Interviewer: The target is immunity protein Imm2 from Streptomyces, possibly one domain of it: MPVYSSLTRALAEALLDILWFIDGSEDEQMDPDDAVKLLEGVALLVNKLSSDQRNELINLLGTMAEAEADSARREILEGFPEGFGLLEGAV

The starting nanobody, numbered sequentially, is: QVQLQESGGGLVQPGGSLRLSCIASGRTRLLSSMGWFRQVPGKERTFVSGINTILDTTYYVNSVKGRFTISRDRAKNTVYLQMNSLKPEDTAVYYCAAGYGLRSPSYWGQGTQVTVSS

Folding the sequences together gives this model.
Amino acid sequence: MPVYSSLTRALAEALLDILWFIDGSEDEQMDPDDAVKLLEGVALLVNKLSSDQRNELINLLGTMAEAEADSARREILEGFPEGFGLLEGAV
Amino acid sequence: QVQLQESGGGLVQPGGSLRLSCIASGRTRLLSSMGWFRQVPGKERTFVSGINTILDTTYYVNSVKGRFTISRDRAKNTVYLQMNSLKPEDTAVYYCAAGYGLRSPSYWGQGTQVTVSS
Repeated sequence: MPVYSSLTRALAEALLDILWFIDGSEDEQMDPDDAVKLLEGVALLVNKLSSDQRNELINLLGTMAEAEADSARREILEGFPEGFGLLEGAV
Repeated sequence: QVQLQESGGGLVQPGGSLRLSCIASGRTRLLSSMGWFRQVPGKERTFVSGINTILDTTYYVNSVKGRFTISRDRAKNTVYLQMNSLKPEDTAVYYCAAGYGLRSPSYWGQGTQVTVSS
């Protein structure tokens, strides 16, 4: 198994896998209100990032999307900056 | 996979009102955008209104601000477009759209005709 290029890349990959799990969960596995709370929590974390941190994450997500073979996972990566409010502070 | 079903279109006189509905089904949990585009024959689809469903923020094209209101019922995965003070220039096929960014919808409904004429 190759080593990730950075700790930040590894954590971003873990985040994608968690989001993917949430997206694929049925109501019996995960209460819809709990899923919303989790996604809102990610958005709140993004809101606390500095402009430099936001730009770093935007670039990282772009690199991850370019490497992603699954079209549905790629769409999640490409949509994350807008969907979770990452673009509001980016320069 | 996401499926979108619109309803609520029709014929109305200038100054009248219509309410469009769009129900989303399938893998909807990570959908961060839902909204409406419209298309006049011979032209490309253009953005009308949308909502970011994670941030709970709403967006409108300038020509409909103050007349149209987007809202949602999260429990029903349904988005509504209340269209008031309708004008002949609002005549178009209205499409529900959804995805992971408002500018690049991944999923489209079949469209519902809105006609505003005397």

Every structure and binding outcome here is a computed prediction, not a measurement.

Characterise the binding outcome of Leu102→Met, in the binder's CDR3.

Designer: Predicted binding is essentially unchanged, so the starting design remains the incumbent. Either residue hydrogen-bonds to target Glu82 through its backbone, which may explain why the side chain matters little. Elsewhere, binder Ser106 loses its hydrogen bond to target Glu75 with no evident cost.

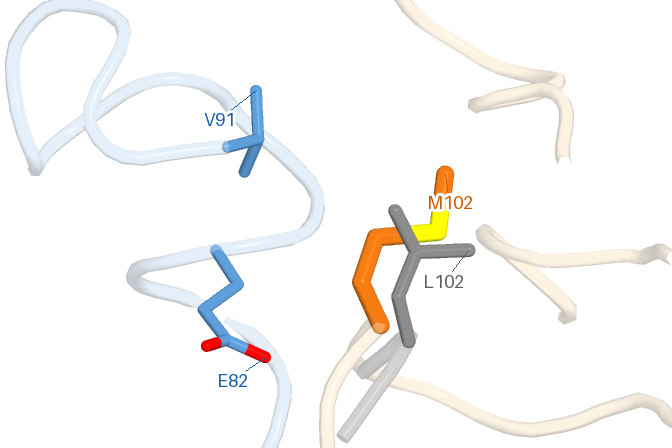
Leu102→Met near target Glu82 and Val91, with the old side chain gray, the new one orange and target residues blue. These views use one predicted model apiece and draw its polar contacts as dashes; only those that persist from model to model count as bonds in the text.

Interviewer: Any binding penalty from Arg27→Leu + Leu55→Phe?

Designer: Yes, a large predicted penalty, and the variant cannot be placed reliably. In the incumbent, Arg27 in CDR1 rests against target Trp20 and forms a salt bridge with Asp23, while Leu55 in CDR2 lies against target Phe84 and Gly85. Leucine cannot supply that salt bridge, but either substitution could be responsible.

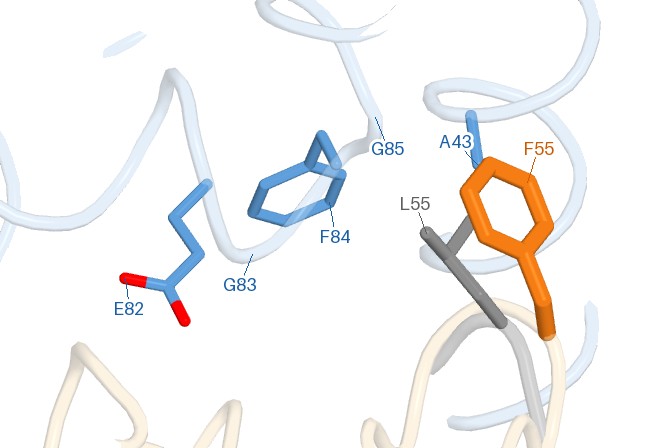
Leu55→Phe, laid onto the incumbent's pose, near target Gly83, Phe84 and Gly85.

Interviewer: Should Ser32→Leu, in CDR1, bind worse than the incumbent?

Designer: Yes, it is predicted to bind worse. Serine touches target Gly83, and leucine reaches Phe84 as well. However, binder Ile54 shifts from Phe84 to target Leu39 and Glu40, and binder Asn52 loses its hydrogen bond to the backbone of target Glu82. The added bulk seems to displace CDR2.

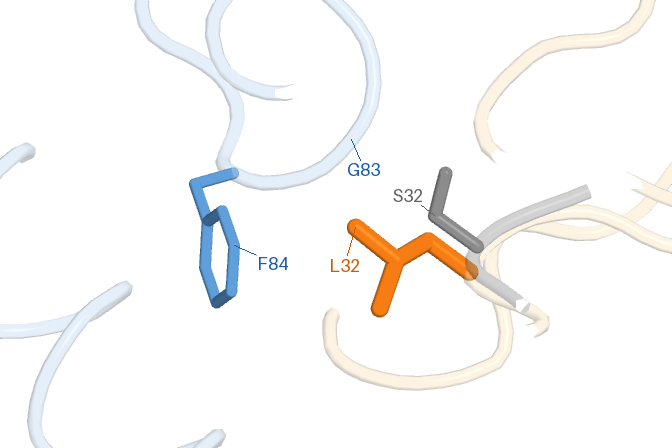
Ser32→Leu with target Gly83 and Phe84.

Interviewer: Evaluate Ser32→Gly: better binder, worse binder, or equivalent?

Designer: A worse binder, by prediction. Glycine only grazes target Gly83, and binder Leu55 loses touch with target Gly85. Since both growing and removing the side chain hurt, serine appears about the right size for this spot.

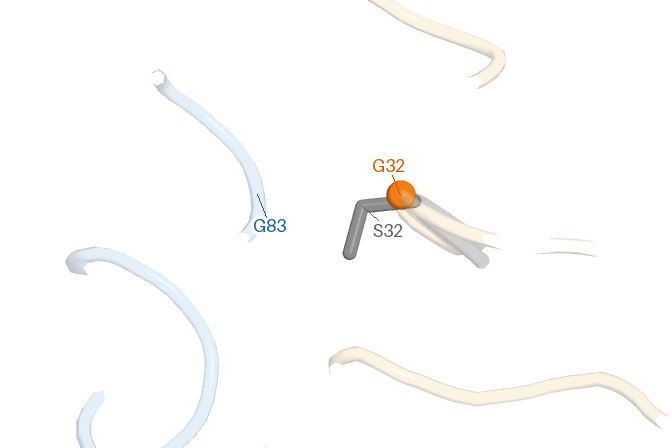
Ser32→Gly with target Gly83.

Interviewer: How would you characterise Arg29→Tyr + Leu30→Arg, both in CDR1?

Designer: Predicted binding is severely impaired, with no dependable placement. The incumbent's Arg29 lies along target Ile22, Met30 and Ala35, pairs with Asp27 and hydrogen-bonds to the Met30 backbone. Its Leu30 nestles among target Leu19, Asp23, Leu39 and Ile76. The variant removes a salt bridge and puts charge into a largely hydrophobic patch; either might be costly.

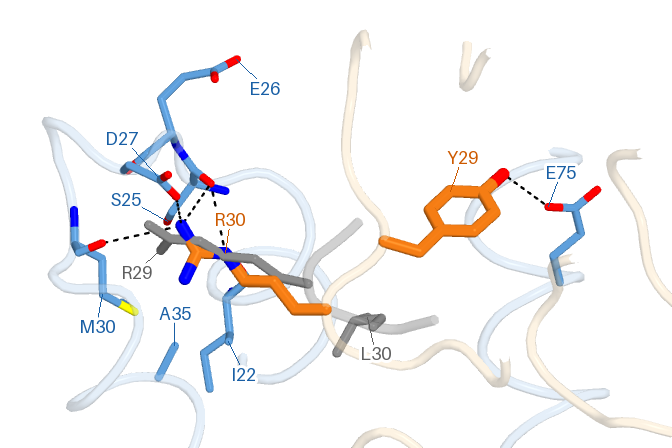
Arg29→Tyr + Leu30→Arg near target Ile22, Asp27, Met30 and Ala35.

Interviewer: Is there a penalty for Arg29→Val + Tyr100→Pro?

Designer: A heavy one is predicted, and the binder's position becomes uncertain. Valine lacks the reach and charge that Arg29 offers target Asp27. In CDR3, proline replaces a ring that leans on target Glu75 and restricts the backbone too. Their effects cannot be separated here.

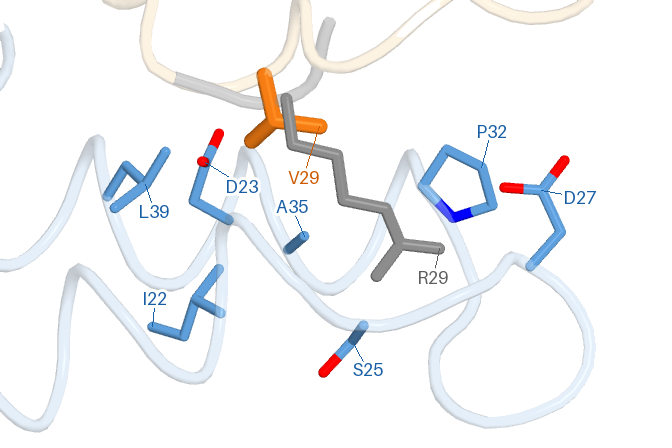
Arg29→Val near target Ile22, Asp27 and Ala35.

Interviewer: Would you expect weaker binding from Tyr100→Arg + Ser106→Ala, both in CDR3?

Designer: No, it is expected to bind about the same, and the incumbent stays. Arg100 trades tyrosine's contact with target Glu75 for Gly79 and a salt bridge with Glu78. Ala106 cannot keep serine's hydrogen bond to Glu75, though binder Tyr107 makes one instead. Gains and losses may cancel.

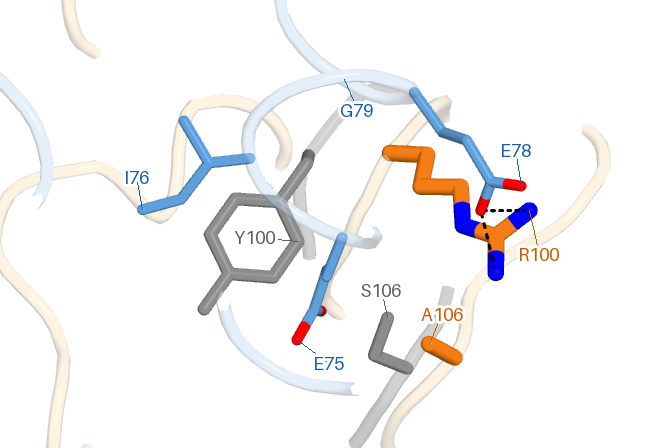
Tyr100→Arg + Ser106→Ala with target Glu75, Ile76, Glu78 and Gly79.

Interviewer: Is Tyr100→Glu better, worse or equivalent?

Designer: Far worse in the prediction, with no trustworthy binding arrangement. A neutral ring against target Glu75 becomes a negative charge, with target Glu78 also nearby. Repulsion is the likely reason, consistent with arginine being tolerated here in the previous variant.

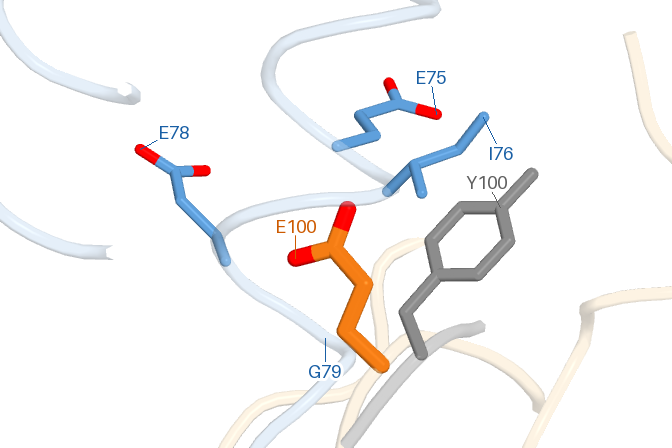
Tyr100→Glu with target Glu75, Ile76, Glu78 and Gly79.

Interviewer: Describe the outcome of Arg27→Tyr + Leu55→Tyr.

Designer: Modelled binding is greatly impaired, and no convincing complex emerges. Tyr27 cannot form arginine's salt bridge with target Asp23, and Tyr55 brings a larger ring to where leucine meets target Phe84 and Gly85. Again, these positions change together, so neither can be singled out.

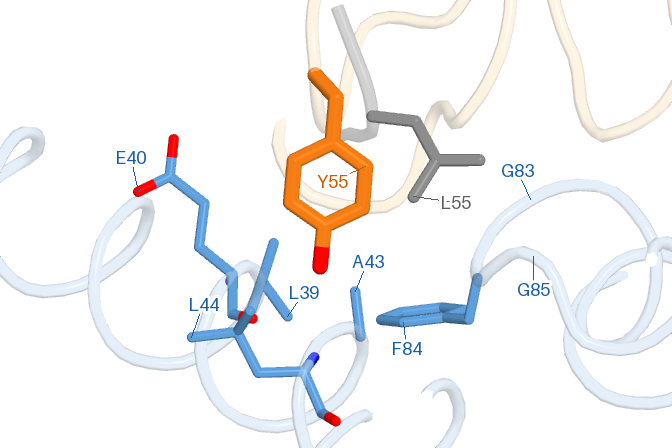
Leu55→Tyr, laid onto the incumbent's pose, near target Leu39, Phe84 and Gly85.

Interviewer: Does Arg29→Ala alone carry a penalty?

Designer: Yes, a predicted penalty. Alanine merely brushes target Ile22 and Leu39, giving up the salt bridge with Asp27 and the hydrogen bond to Met30. Binder Leu30 also loses its backbone hydrogen bond to target Asp23. Arginine's long, charged side chain seems to steady this stretch of CDR1.

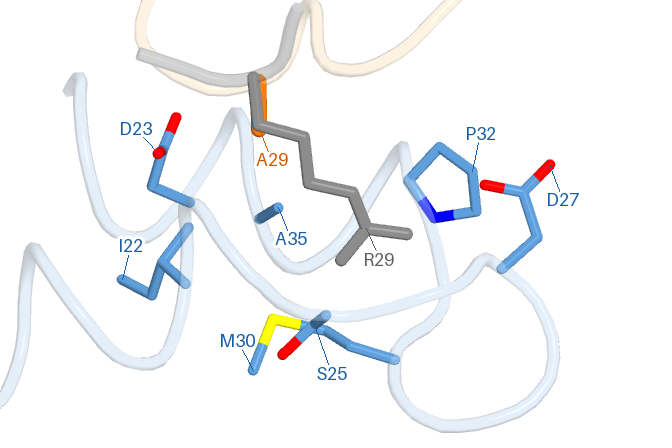
Arg29→Ala near target Ile22, Asp23, Asp27 and Met30.

Interviewer: Should Arg27→Trp fall behind the incumbent?

Designer: Yes, weaker binding is expected. Arginine's contacts with target Trp20 and Asp23 disappear, and tryptophan finds no lasting partner. Binder Thr28 and Arg29 gain hydrogen bonds to Asp23, but binder framework residue Arg74 loses its salt bridge with target Glu40. The new bonds apparently cannot make up for the lost charge pairing.

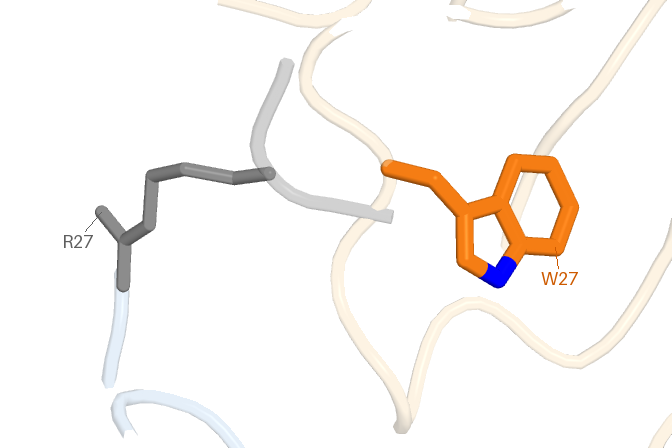
Arg27→Trp, with the old binder laid onto the new pose and no target residue close enough to draw.

Interviewer: Evaluate Leu102→Met + Arg103→Leu, both in CDR3.

Designer: A better binder by prediction, and this becomes the incumbent. Met102 keeps the backbone hydrogen bond to target Glu82, while neither arginine nor leucine at 103 touches the target consistently. Leu102→Met alone was neutral, which points to Arg103→Leu or to the combination. The contacts do not explain the gain.

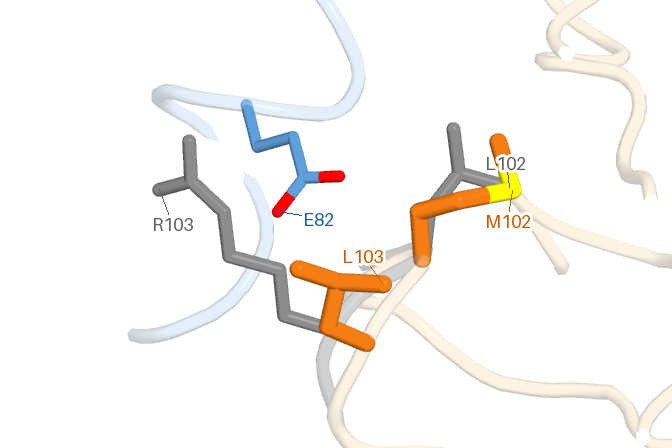
Leu102→Met + Arg103→Leu with target Glu82.

Interviewer: With those carried forward, characterise Tyr100→His.

Designer: Predicted binding is impaired. In the new incumbent, tyrosine lies against target Glu75 and Ile76; histidine keeps Glu75 but exchanges Ile76 for Gly79. The smaller ring probably covers less hydrophobic surface, without offering arginine's salt bridge to target Glu78 in return.

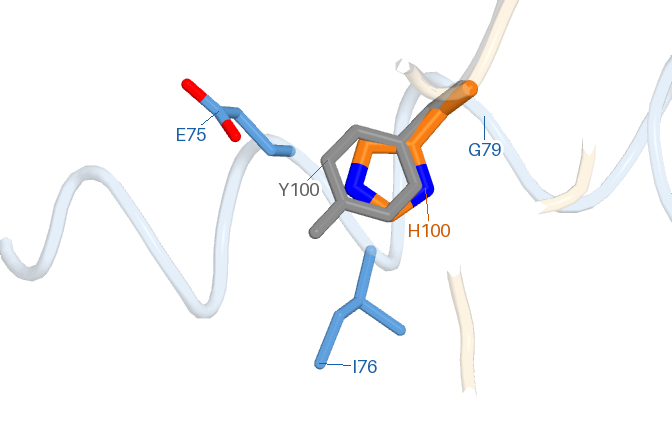
Tyr100→His with target Glu75, Ile76 and Gly79.

Interviewer: Any cost to Ser106→Tyr?

Designer: Yes, the prediction shows a cost. Serine hydrogen-bonds to target Glu75, whereas tyrosine rests against it and bonds to Glu78 instead. That looks like a fair exchange, so the contacts leave the loss unexplained, though a bulky ring may fit awkwardly here.

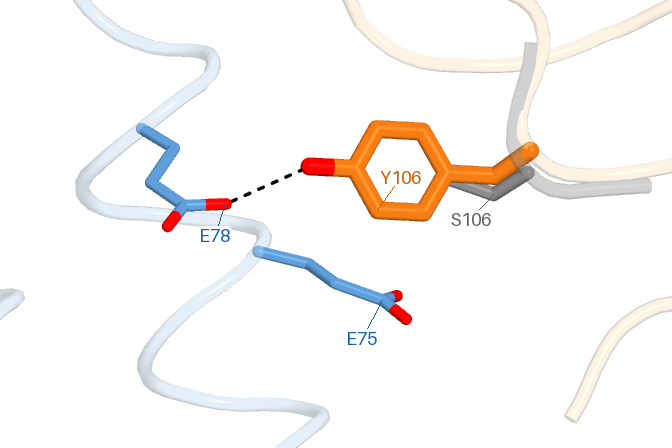
Ser106→Tyr with target Glu75 and Glu78.

Interviewer: Should Gly101→Arg, in CDR3, bind less well than the incumbent?

Designer: No, it is predicted to bind better, and it takes over as the incumbent. Glycine hardly reaches target Glu82. Arginine extends across target Glu78 and Gly79 and forms a salt bridge with Glu78. It likely helps by engaging this acidic helix while Tyr100 stays in place, whereas arginine at 100 came at the expense of that ring.

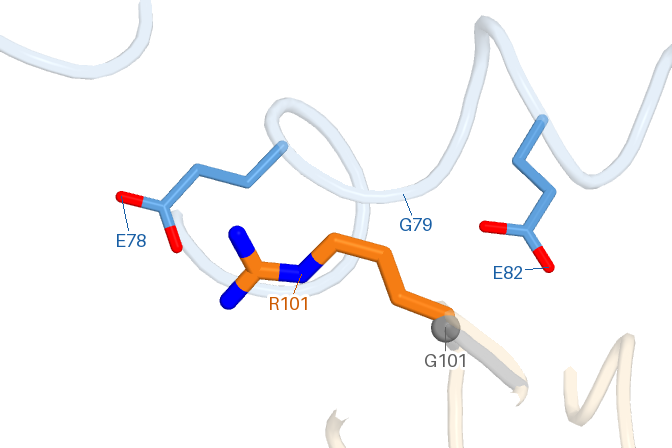
Gly101→Arg with target Glu78, Gly79 and Glu82.

Interviewer: With Arg101 retained, is Leu30→His + Ile54→Leu better, worse or equivalent?

Designer: A much worse binder, as modelled. His30 hydrogen-bonds to target Asp23 but gives up leucine's contacts with Leu19, Leu39 and Ile76, and binder Arg29 slips off target Ile22 and Ala35. In CDR2, Leu54 keeps isoleucine's contact with target Phe84 and adds Leu39. The lost hydrophobic anchor at 30 is the likelier cause, though it is not isolated.

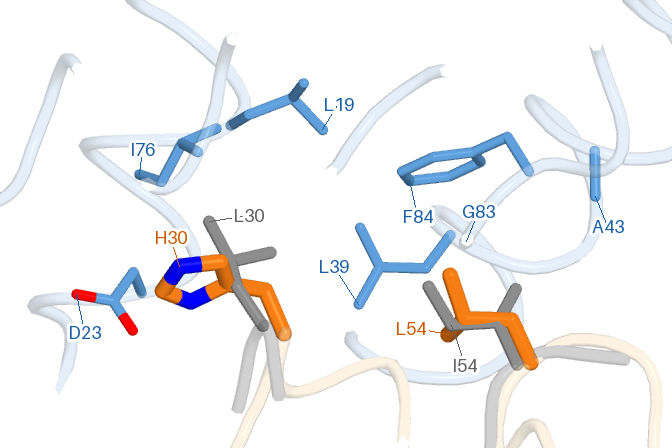
Leu30→His + Ile54→Leu near target Leu19, Asp23, Leu39, Ile76 and Phe84.

Interviewer: Characterise the outcome of Arg27→Tyr + Asn52→Tyr.

Designer: Predicted binding is badly impaired, and the docking is unreliable. Arg27's salt bridge with target Asp23 is no longer possible. In CDR2, a bulky ring replaces the asparagine that hydrogen-bonds to the backbone of target Glu82 and Gly83. Both losses could contribute.

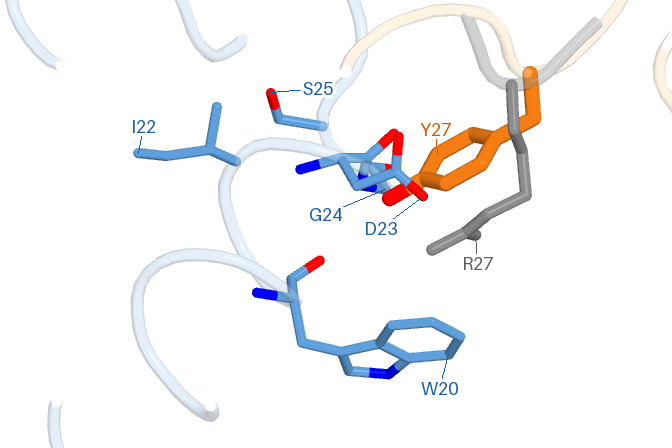
Arg27→Tyr, laid onto the incumbent's pose, near target Trp20 and Asp23.

Interviewer: Any binding penalty from Leu30→Asn + Arg101→Asn?

Designer: Yes, a large one is predicted. Asn30 touches target Asp23 and hydrogen-bonds to the Leu19 backbone, but leaves Leu39 and Ile76. Asn101 loses the salt bridge with target Glu78 and only skims that helix. As in the His30 variant, binder Arg27 and Arg29 also lose packing, suggesting that Leu30 supports its neighbours, though the penalty may come from both substitutions.

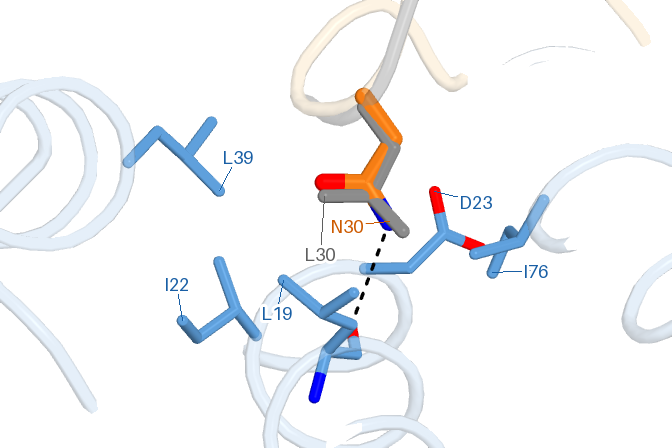
Leu30→Asn with target Leu19, Asp23, Leu39 and Ile76.

Interviewer: Should Tyr59→Val + Ser106→Met bind worse than the incumbent?

Designer: No, about the same is expected, so the incumbent stands. In CDR2, Tyr59 hydrogen-bonds to the backbone of target Ala90 and touches Val91; valine keeps neither interaction. Met106 lies against target Glu75 instead of hydrogen-bonding to it. The lost interactions seem dispensable, unless the substitutions offset each other.

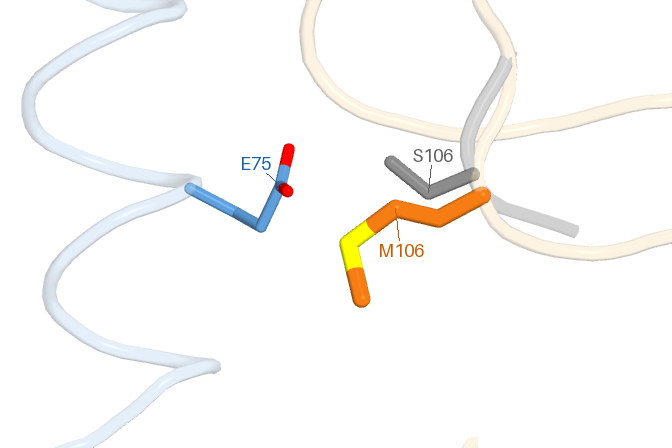
Ser106→Met with target Glu75.

Interviewer: Which design comes out best overall?

Designer: The one carrying Gly101→Arg + Leu102→Met + Arg103→Leu. It is predicted to bind far better than the starting design, with moderate confidence in its interface. In this complex, binder Leu103 does touch target Val91.

Its sequence is: QVQLQESGGGLVQPGGSLRLSCIASGRTRLLSSMGWFRQVPGKERTFVSGINTILDTTYYVNSVKGRFTISRDRAKNTVYLQMNSLKPEDTAVYYCAAGYRMLSPSYWGQGTQVTVSS

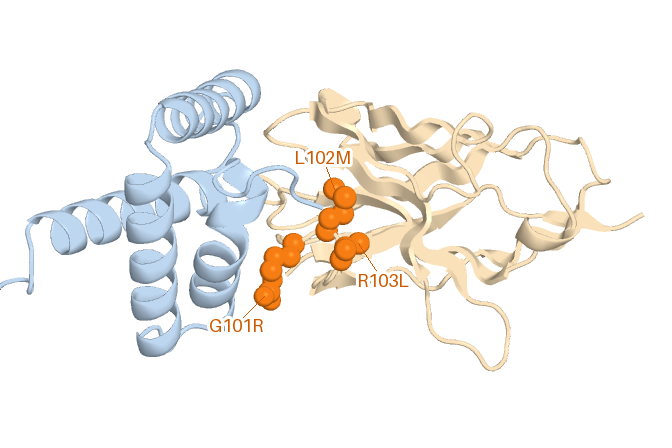
The final complex, with the target pale blue, the binder pale orange and side chains that differ from the start as orange spheres.

Interviewer: What does this target want from a binder?

Designer: The predictions favor well-placed positive charges around a hydrophobic anchor. Binder Arg27, Arg29 and Arg101 pair with target Asp23, Asp27 and Glu78, respectively. Placement matters, since Arg103 has no steady partner and the best design does without it. Binder Leu30 provides the anchor among target Leu19, Leu39 and Ile76; every variant making it polar or charged fares far worse, although each has another substitution too.

They also favor small Ser32 and a long side chain at binder position 100: tyrosine, or possibly arginine. Binder Asn52, bonding to the target backbone, and Ile54 and Leu55, against target Phe84, look worth keeping, though none is changed alone. Binder positions 59, 102 and 106 appear more forgiving.

The changes to avoid, on these predictions, are removing the paired arginines, putting glutamate or histidine at 100, enlarging or removing the side chain at 32, and putting tyrosine at 106.